The target is a bacterial RNA 2',3'-cyclic phosphodiesterase, an enzyme that opens cyclic phosphates at RNA ends. Its sequence is: MDAQKNIRAFLAVELSEEVLQAVDLLQAKLKKEIKGKISWTKSQGNHITLKFFGNIDKDDIKNICAVVEKQVALVLPLSLTIEKMGVFPDARRPRVLWLGATGDVEELTALQIKMESDFEGIGFERENRPFRAHLTLGRIKIPQETTGISESLSKYCNCTIGEFSCRELVLFQSKLTPQGAVYTKLKKFNFSG

The site spans several strands and neighbouring loops, mixing arginines and lysines with acidic and hydrophobic patches. The starting design, a helical minibinder of 63 residues, is: MDKNKVRDALFYIAMDENGLLDYFKDFAEEKGDDSVDTLIAFLKKYNSDFDEDDEAFVREYFS

Backbone model:
Amino acid sequence: MDAQKNIRAFLAVELSEEVLQAVDLLQAKLKKEIKGKISWTKSQGNHITLKFFGNIDKDDIKNICAVVEKQVALVLPLSLTIEKMGVFPDARRPRVLWLGATGDVEELTALQIKMESDFEGIGFERENRPFRAHLTLGRIKIPQETTGISESLSKYCNCTIGEFSCRELVLFQSKLTPQGAVYTKLKKFNFSG
Amino acid sequence: MDKNKVRDALFYIAMDENGLLDYFKDFAEEKGDDSVDTLIAFLKKYNSDFDEDDEAFVREYFS
């Protein structure tokens, strides 16, 4: 069978160090306020994923980079805000606790939609689900045995966690290990301006 | 199994929307089996935090 090197890659926005530290502080508070069987994310390496490419080779990387370079060249840096807390799928049986992204999110979404169309044109399947910028904080294993979720949602629904300037996109390689996914930066793409 | 349901299960168990779906497709192809049992085997291998409560959730989710 083919032992050819293929990598898994995705395109994302990185958060600033200051916002990541603010997320860490919030998560520390939530760990004290929410009781239950919860698997909390490690905040290092948190990002907002724009497109997952799956298995790609070196020719794919070249074509992906050409699309991204073209699209970011006309986009000025975006101001994004991490704020508001929510759960998926809903508050009755919450499974995932998340933070939202606001600010220039409509412009980020427009960029994502344009790139999605371009990526389809070079052979990458279009994502069926609408893009929603968010950060996951943790997963709730047993919703029925978990307390403090409603109180935390009420407390933090209007809180601003942090704001940062999104000046670039990053293409990451993803490697799956028994300890979870590990990410390596392949290329950065600077916005105009 | 339904691709979107598998994606949702991977998100709820591993907090991953799309990356693990791609890895699972390869895992299932190699096993020749796209079943709930194969998904649980995948998660046990690549999610060290996966336990009996998670397994019960996955089985209920696809029932």

All structures and outcomes here are computed predictions, not laboratory measurements. Each trial alters the best design so far, called the reference, and is compared with it. Replacements are always in the binder.

What happens when Ala14 goes to Ile in helix 1 and Leu20 to Arg in helix 2? The design ranks about the same, and the reference stays. Residue 14 still grazes the target's Arg139, while Arg20 rests against the target's Leu176 as leucine does. Arginine's hydrocarbon stem may stand in for leucine.

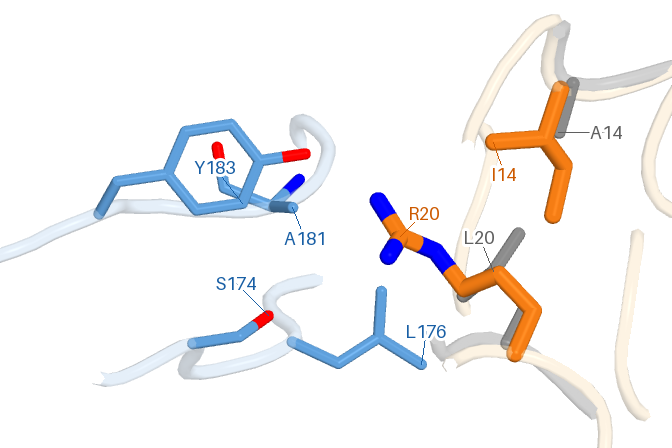
Leu20 to Arg and Ala14 to Ile, with old side chains gray, new ones orange, and target residues Ser174, Leu176, Ala181 and Tyr183 blue. Each close-up shows one of several predicted models, with close polar atoms joined by dashes; the text counts only contacts that most of the models share.

How does the binder fare with Asp8 to Ser in helix 1 and Phe57 to Ile in helix 4? It ranks worse. In the reference, Asp8 forms a salt bridge with the target's Arg129, and Phe57 lies against the target's Arg95. Either contact could matter, but the variant cannot be placed reliably, so its own contacts are unknown.

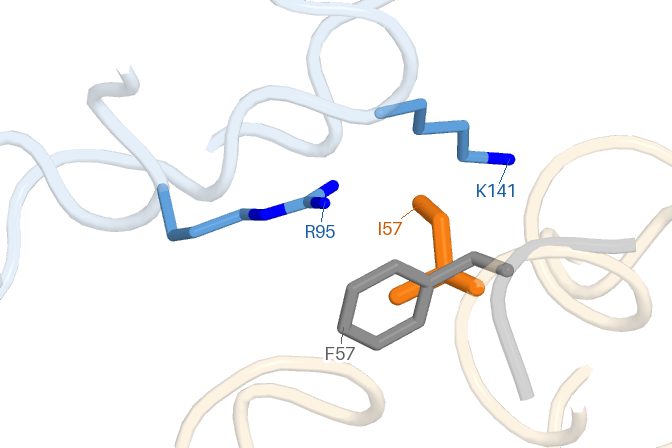
Phe57 to Ile, with the target's Arg95 and Lys141.

What follows from Asp22 to Ser in helix 2 and Ser48 to Pro in a loop? The design ranks better and becomes the reference. Ser22 trades a salt bridge with the target's Arg8 for a hydrogen bond, keeping the backbone bond to that arginine and the contact with the target's Phe52. Where Ser48 only brushes the target's Pro178, Pro48 settles against neighbouring Gln179 and may stiffen the binder's loop. Either replacement could account for the gain.

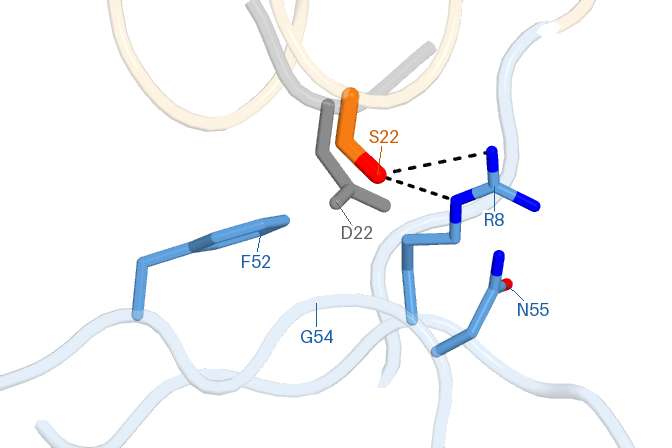
Asp22 to Ser, with the target's Arg8, Phe52, Gly54 and Asn55.

What do Asp54 to Glu and Phe57 to Asn, both in helix 4, do? The binder is predicted to bind more weakly. Glu54 still touches the target's Lys141 but lacks aspartate's salt bridges to it and to Arg139. Asn57 exchanges the ring's contact with the target's Arg95 for a hydrogen bond to the Lys141 backbone. The binder's Asp51 also loses its bridge to the target's Lys37, so poorer charge pairing may contribute.

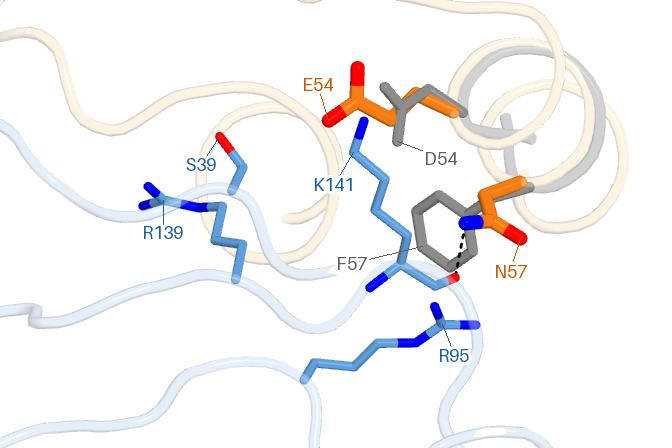
Asp54 to Glu and Phe57 to Asn, with the target's Ser39, Arg95, Arg139 and Lys141.

Where does a design with Ile13 to Trp in helix 1 and Ser22 to Gln stand? It ranks worse. Trp13 leans on the target's Arg95 instead of making a backbone hydrogen bond to its Arg139. Gln22 leaves the target's Arg8 and Phe52 and only skims its Glu125. The whole binder shifts, perhaps because the larger side chains do not fit the earlier arrangement.

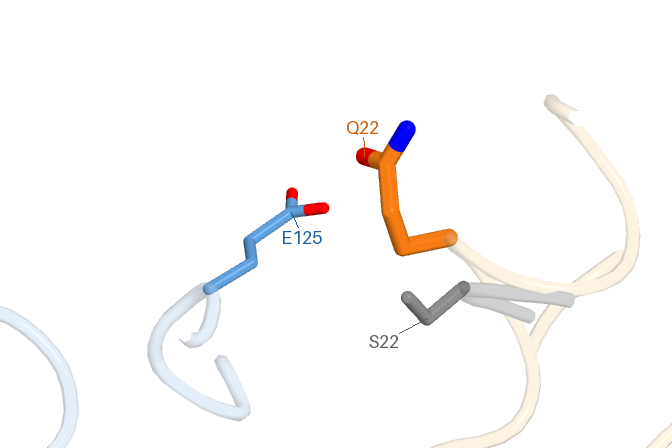
Ser22 to Gln, with the target's Glu125 and the old binder overlaid on the new pose.

How about Asn18 to Ile in helix 2, together with Asp54 to Glu? Predicted binding is weaker. Ile18 meets the target's Phe52 just as asparagine does, while Glu54 again lacks the salt bridges to the target's Arg139 and Lys141. Keeping a charge does not guarantee keeping its partners.

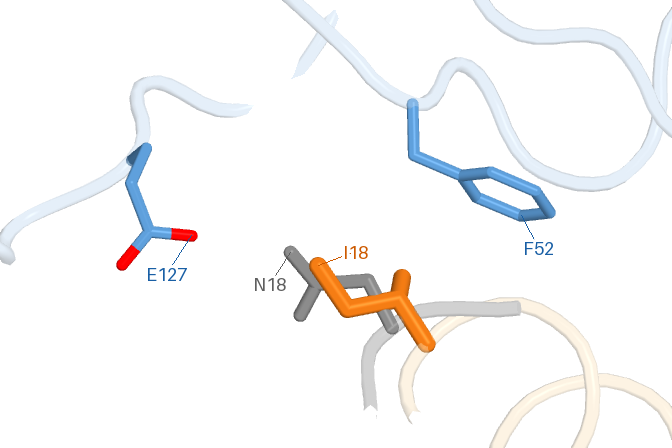
Asn18 to Ile, with the target's Phe52 and Glu127.

What comes of Arg7 to Tyr in helix 1 and Tyr23 to Val in helix 2? This trial ranks worse. Tyr7 lies against the target's Arg129 but gives up the salt bridge to its Glu127. Tyr23 touches the target's Arg8 and Leu176 and hydrogen-bonds to the target backbone at Ser174 and Leu176. Valine, short and without a hydroxyl, sits instead by the target's Phe52 and Gly54. The binder shifts, plausibly because it has lost anchors.

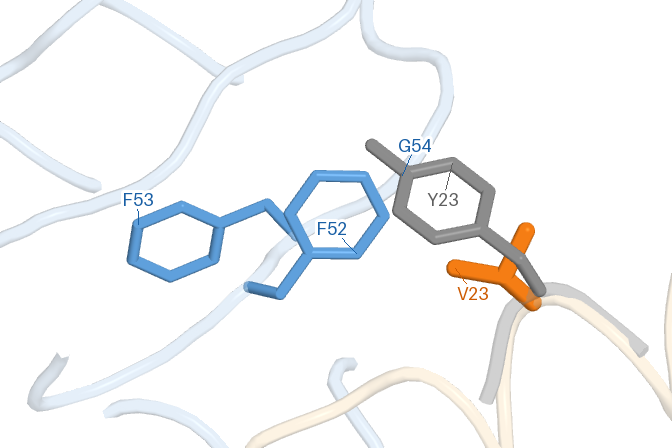
Tyr23 to Val, with the target's Phe52, Phe53 and Gly54 and the old binder overlaid on the new pose.

What if helix 1 takes Phe11 to Trp and Tyr12 to Phe? The variant is predicted to bind more weakly. Trp11 keeps contact with the target's Phe88 and Val96 and adds a hydrogen bond to its Thr136. Phe12 retains tyrosine's target partners, Pro89, Arg95 and Val96, and adds Phe88. These contacts do not explain the decline.

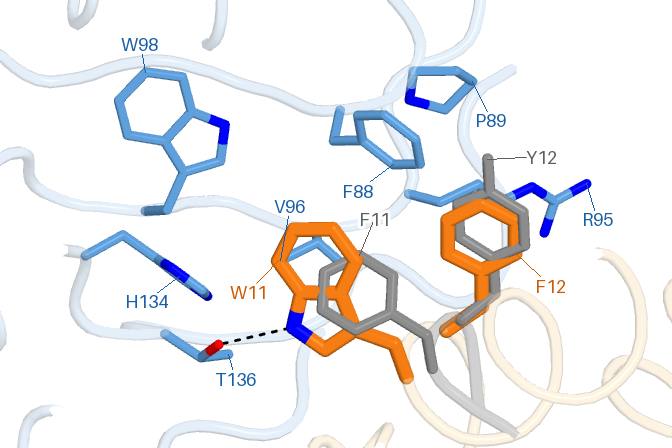
Tyr12 to Phe and Phe11 to Trp, with target residues including Phe88, Pro89, Arg95, Val96 and Thr136.

How do Asp8 to Arg and Tyr12 to Met compare with the reference? The design ranks far worse. No dependable pose emerges, so any explanation rests on the old contacts. Reversing the charge at binder position 8 may turn attraction to the target's Arg129 into repulsion, and methionine removes the ring that covers the target's Pro89, Arg95 and Val96.

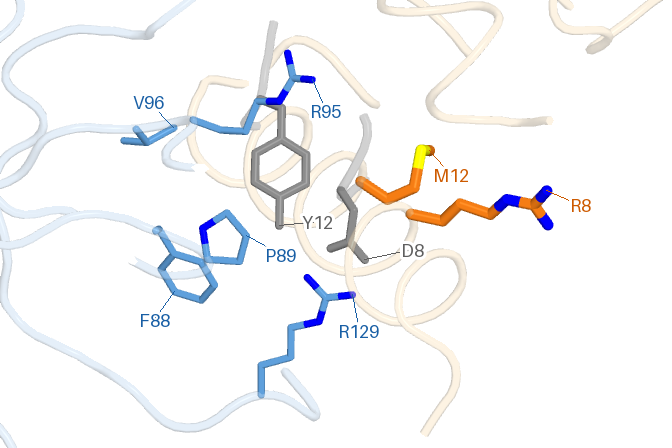
Tyr12 to Met and Asp8 to Arg, overlaid on the earlier pose, with the target's Phe88, Pro89, Arg95, Val96 and Arg129.

What is the effect of Ala14 to Leu with Asn18 to Thr? The pair ranks worse. Leu14 loses alanine's faint contact with the target's Arg139, while Thr18 keeps the target's Phe52 and also reaches its Phe10. The cost may lie elsewhere, since the binder's Ser22 loses a hydrogen bond to the target's Arg8, and Pro48 parts from the target's Gln179.

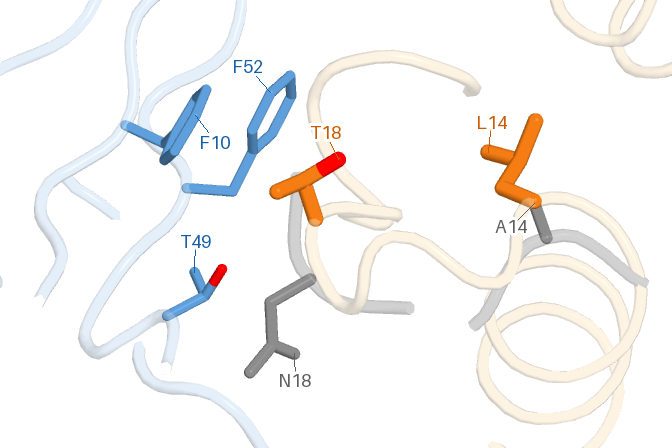
Asn18 to Thr and Ala14 to Leu, with the target's Phe10, Thr49 and Phe52 and the old binder overlaid on the new pose.

What happens with Ile13 to Val and, in helix 2, Gly19 to Glu? The design is predicted to bind more tightly, and both replacements enter the reference. Glycine hardly reaches the target's Phe52, whereas Glu19 lies against it and hydrogen-bonds to the target's Ser174 and Tyr183. Val13 loses a backbone hydrogen bond to the target's Arg139. Glutamate filling unused space seems the likelier cause, though it is not tested alone.

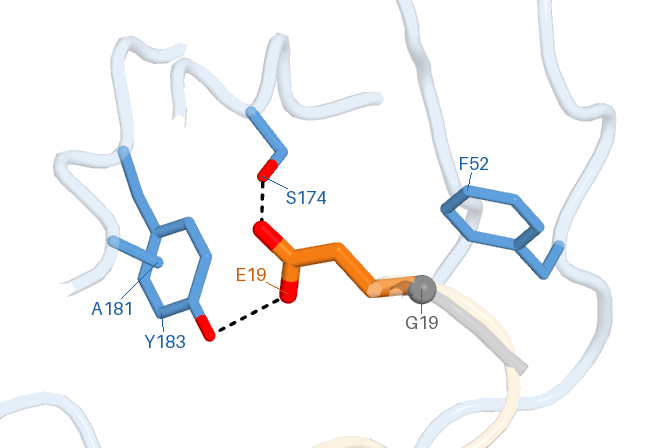
Gly19 to Glu, with the target's Phe52, Ser174, Ala181 and Tyr183.

How does the binder respond to Asn4 to Asp in helix 1 and Met15 to Gly in the following loop? It ranks far better and becomes the reference. Asp4 turns a glancing contact with the target's Arg129 into a salt bridge and a backbone hydrogen bond. Gly15 gives up methionine's contact with the target's Thr41 and just brushes its Arg139. New hydrogen bonds join the binder's Asn18 and Tyr23 to the target's Glu127 and Ser174, respectively. The added charge, a loop that turns more freely, or both may be responsible.

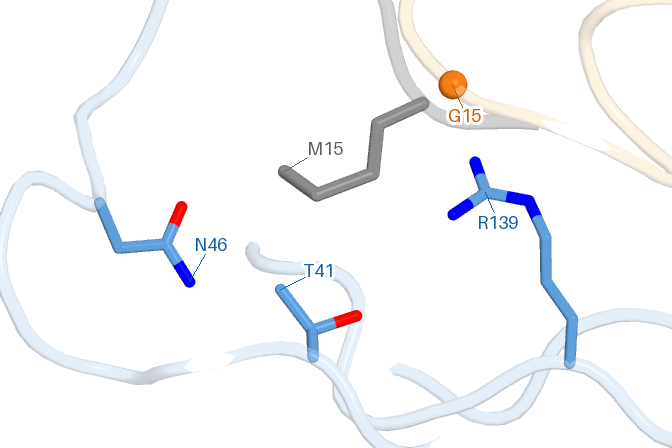
Met15 to Gly, with the target's Thr41, Asn46 and Arg139.

What results from Leu20 to Ala and, in helix 3, Tyr46 to Trp? Weaker binding is predicted. Ala20 no longer reaches the target's Leu176. Trp46 still meets that leucine but loses tyrosine's contacts with the adjacent Thr177 and Pro178. Thinner coverage of this target segment is a plausible cause.

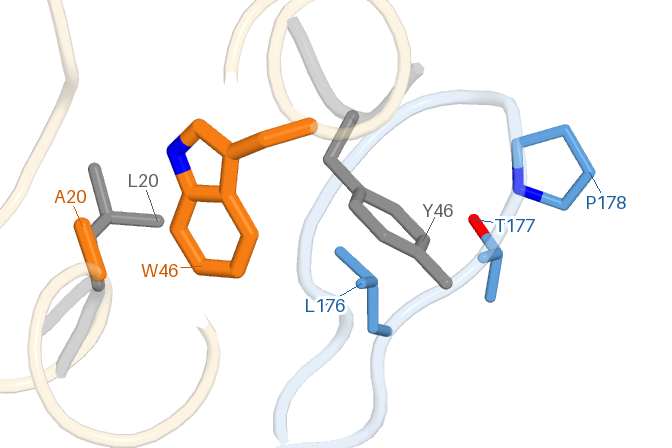
Tyr46 to Trp and Leu20 to Ala, with the target's Leu176, Thr177 and Pro178.

What if Glu19 to Gly and Ser22 to Asp restore the starting residues? The design ranks worse. Asp22 regains its salt bridge with the target's Arg8, but Gly19 cannot supply glutamate's hydrogen bonds to the target's Ser174 and Tyr183. This agrees with the earlier gains without separating the two positions.

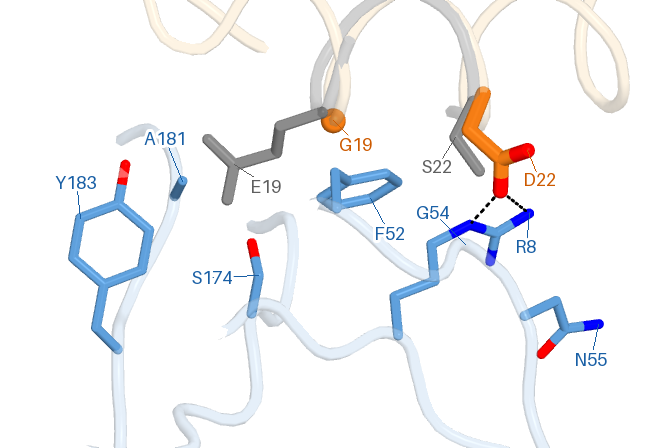
Ser22 to Asp and Glu19 to Gly, with target residues including Arg8, Phe52, Ser174 and Tyr183.

Where do Tyr23 to Leu and the loop replacement Asp51 to Ala leave the binder? It is predicted to bind far more weakly. Leu23 merely grazes the target's Arg8 and Leu176 and makes none of tyrosine's hydrogen bonds. Ala51 loses the salt bridges to the target's Lys37 and Lys141. Removing polar anchors from separate parts of the interface probably explains the large drop.

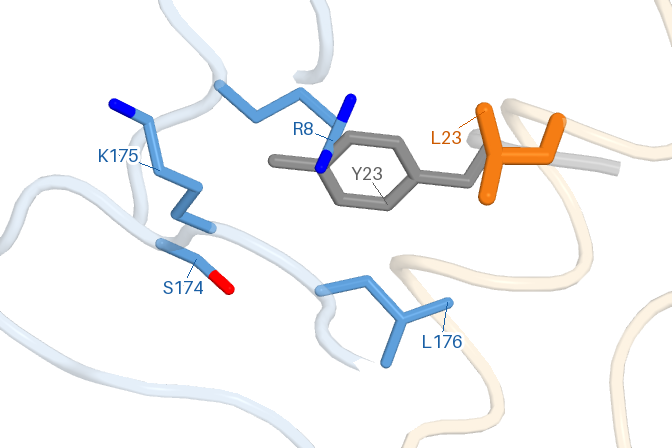
Tyr23 to Leu, with the target's Arg8, Ser174, Lys175 and Leu176.

How do Ala14 to Ile and Asp54 to Glu perform together? They rank worse. Ile14 gains a backbone hydrogen bond to the target's Arg139, and this time Glu54 keeps the salt bridge to the target's Lys141, so the local contacts offer no explanation. Nearby losses may matter, as the binder's Asp49 and Asp51 lose their bonds to the target's Ser39 and Lys37, respectively.

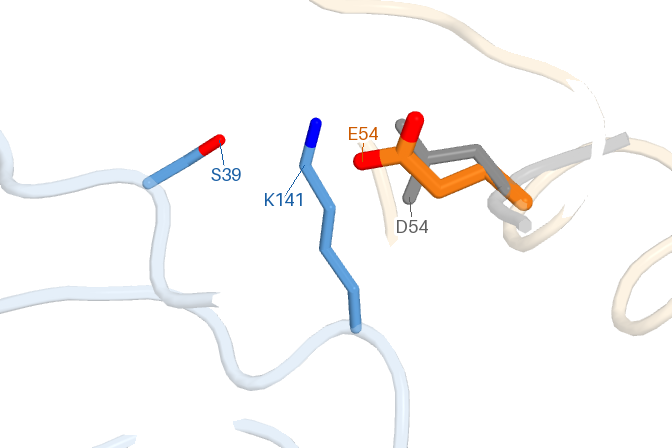
Asp54 to Glu, with the target's Ser39 and Lys141.

What do Phe11 to Lys and Ala14 to Met bring? The design ranks far worse. Lys11 still touches the target's Phe88 but loses its Val96 and the backbone hydrogen bond to its Arg139. Met14, like alanine, scarcely meets that arginine. A positive charge probably suits this hydrophobic patch poorly, especially with target arginines nearby.

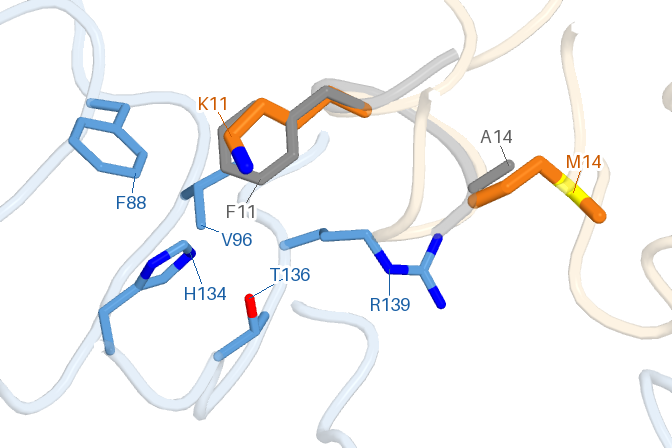
Phe11 to Lys and Ala14 to Met, with the target's Phe88, Val96, His134, Thr136 and Arg139.

The best design overall carries Asn4 to Asp, Ile13 to Val, Met15 to Gly, Gly19 to Glu, Asp22 to Ser and Ser48 to Pro. It ranks far better than the start, and its interface is predicted with confidence. Its sequence is: MDKDKVRDALFYVAGDENELLSYFKDFAEEKGDDSVDTLIAFLKKYNPDFDEDDEAFVREYFS

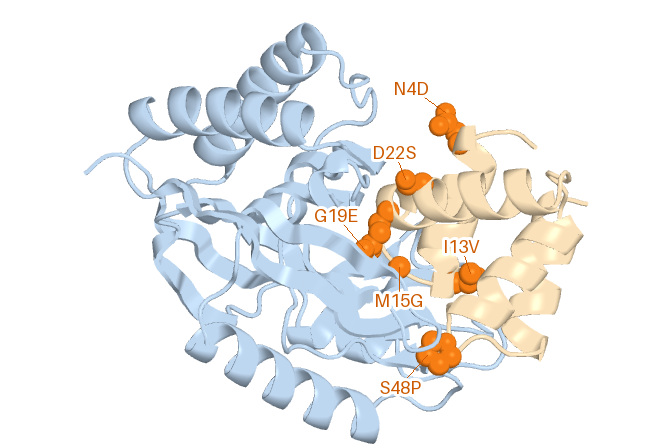
The final complex, with the target pale blue, the binder pale orange, and side chains that differ from the start as orange spheres.

Because replacements come in pairs, the needs of single positions are inferences. The predictions favor acidic binder residues facing the target's basic ones: Asp4 and Asp8 at Arg129, Asp26 at Arg8, and Asp51, Asp53 and Asp54 around Lys37 and Lys141. The binder's Lys3 and Arg7 supply the opposite charge for the target's Glu125 and Glu127.

They also favor aromatic rings at binder positions 11, 12 and 57 over the target's Phe88, Pro89, Arg95 and Val96, and the binder's Leu20, Phe42 and Tyr46 around the target's Leu176. In helix 2, Glu19 and Tyr23 combine close packing with hydrogen bonds around the target's Ser174, while a small, polar Ser22 suits the target's Arg8. Glycine at 15 and proline at 48 accompany gains in the binder's loops.

The predictions argue against positive charge at binder positions 8 and 11, aliphatic substitutes for Tyr23, and lengthening Asp54 to glutamate. Extra bulk at 11, 13, 14 or 46 shows no benefit, even where it adds a contact.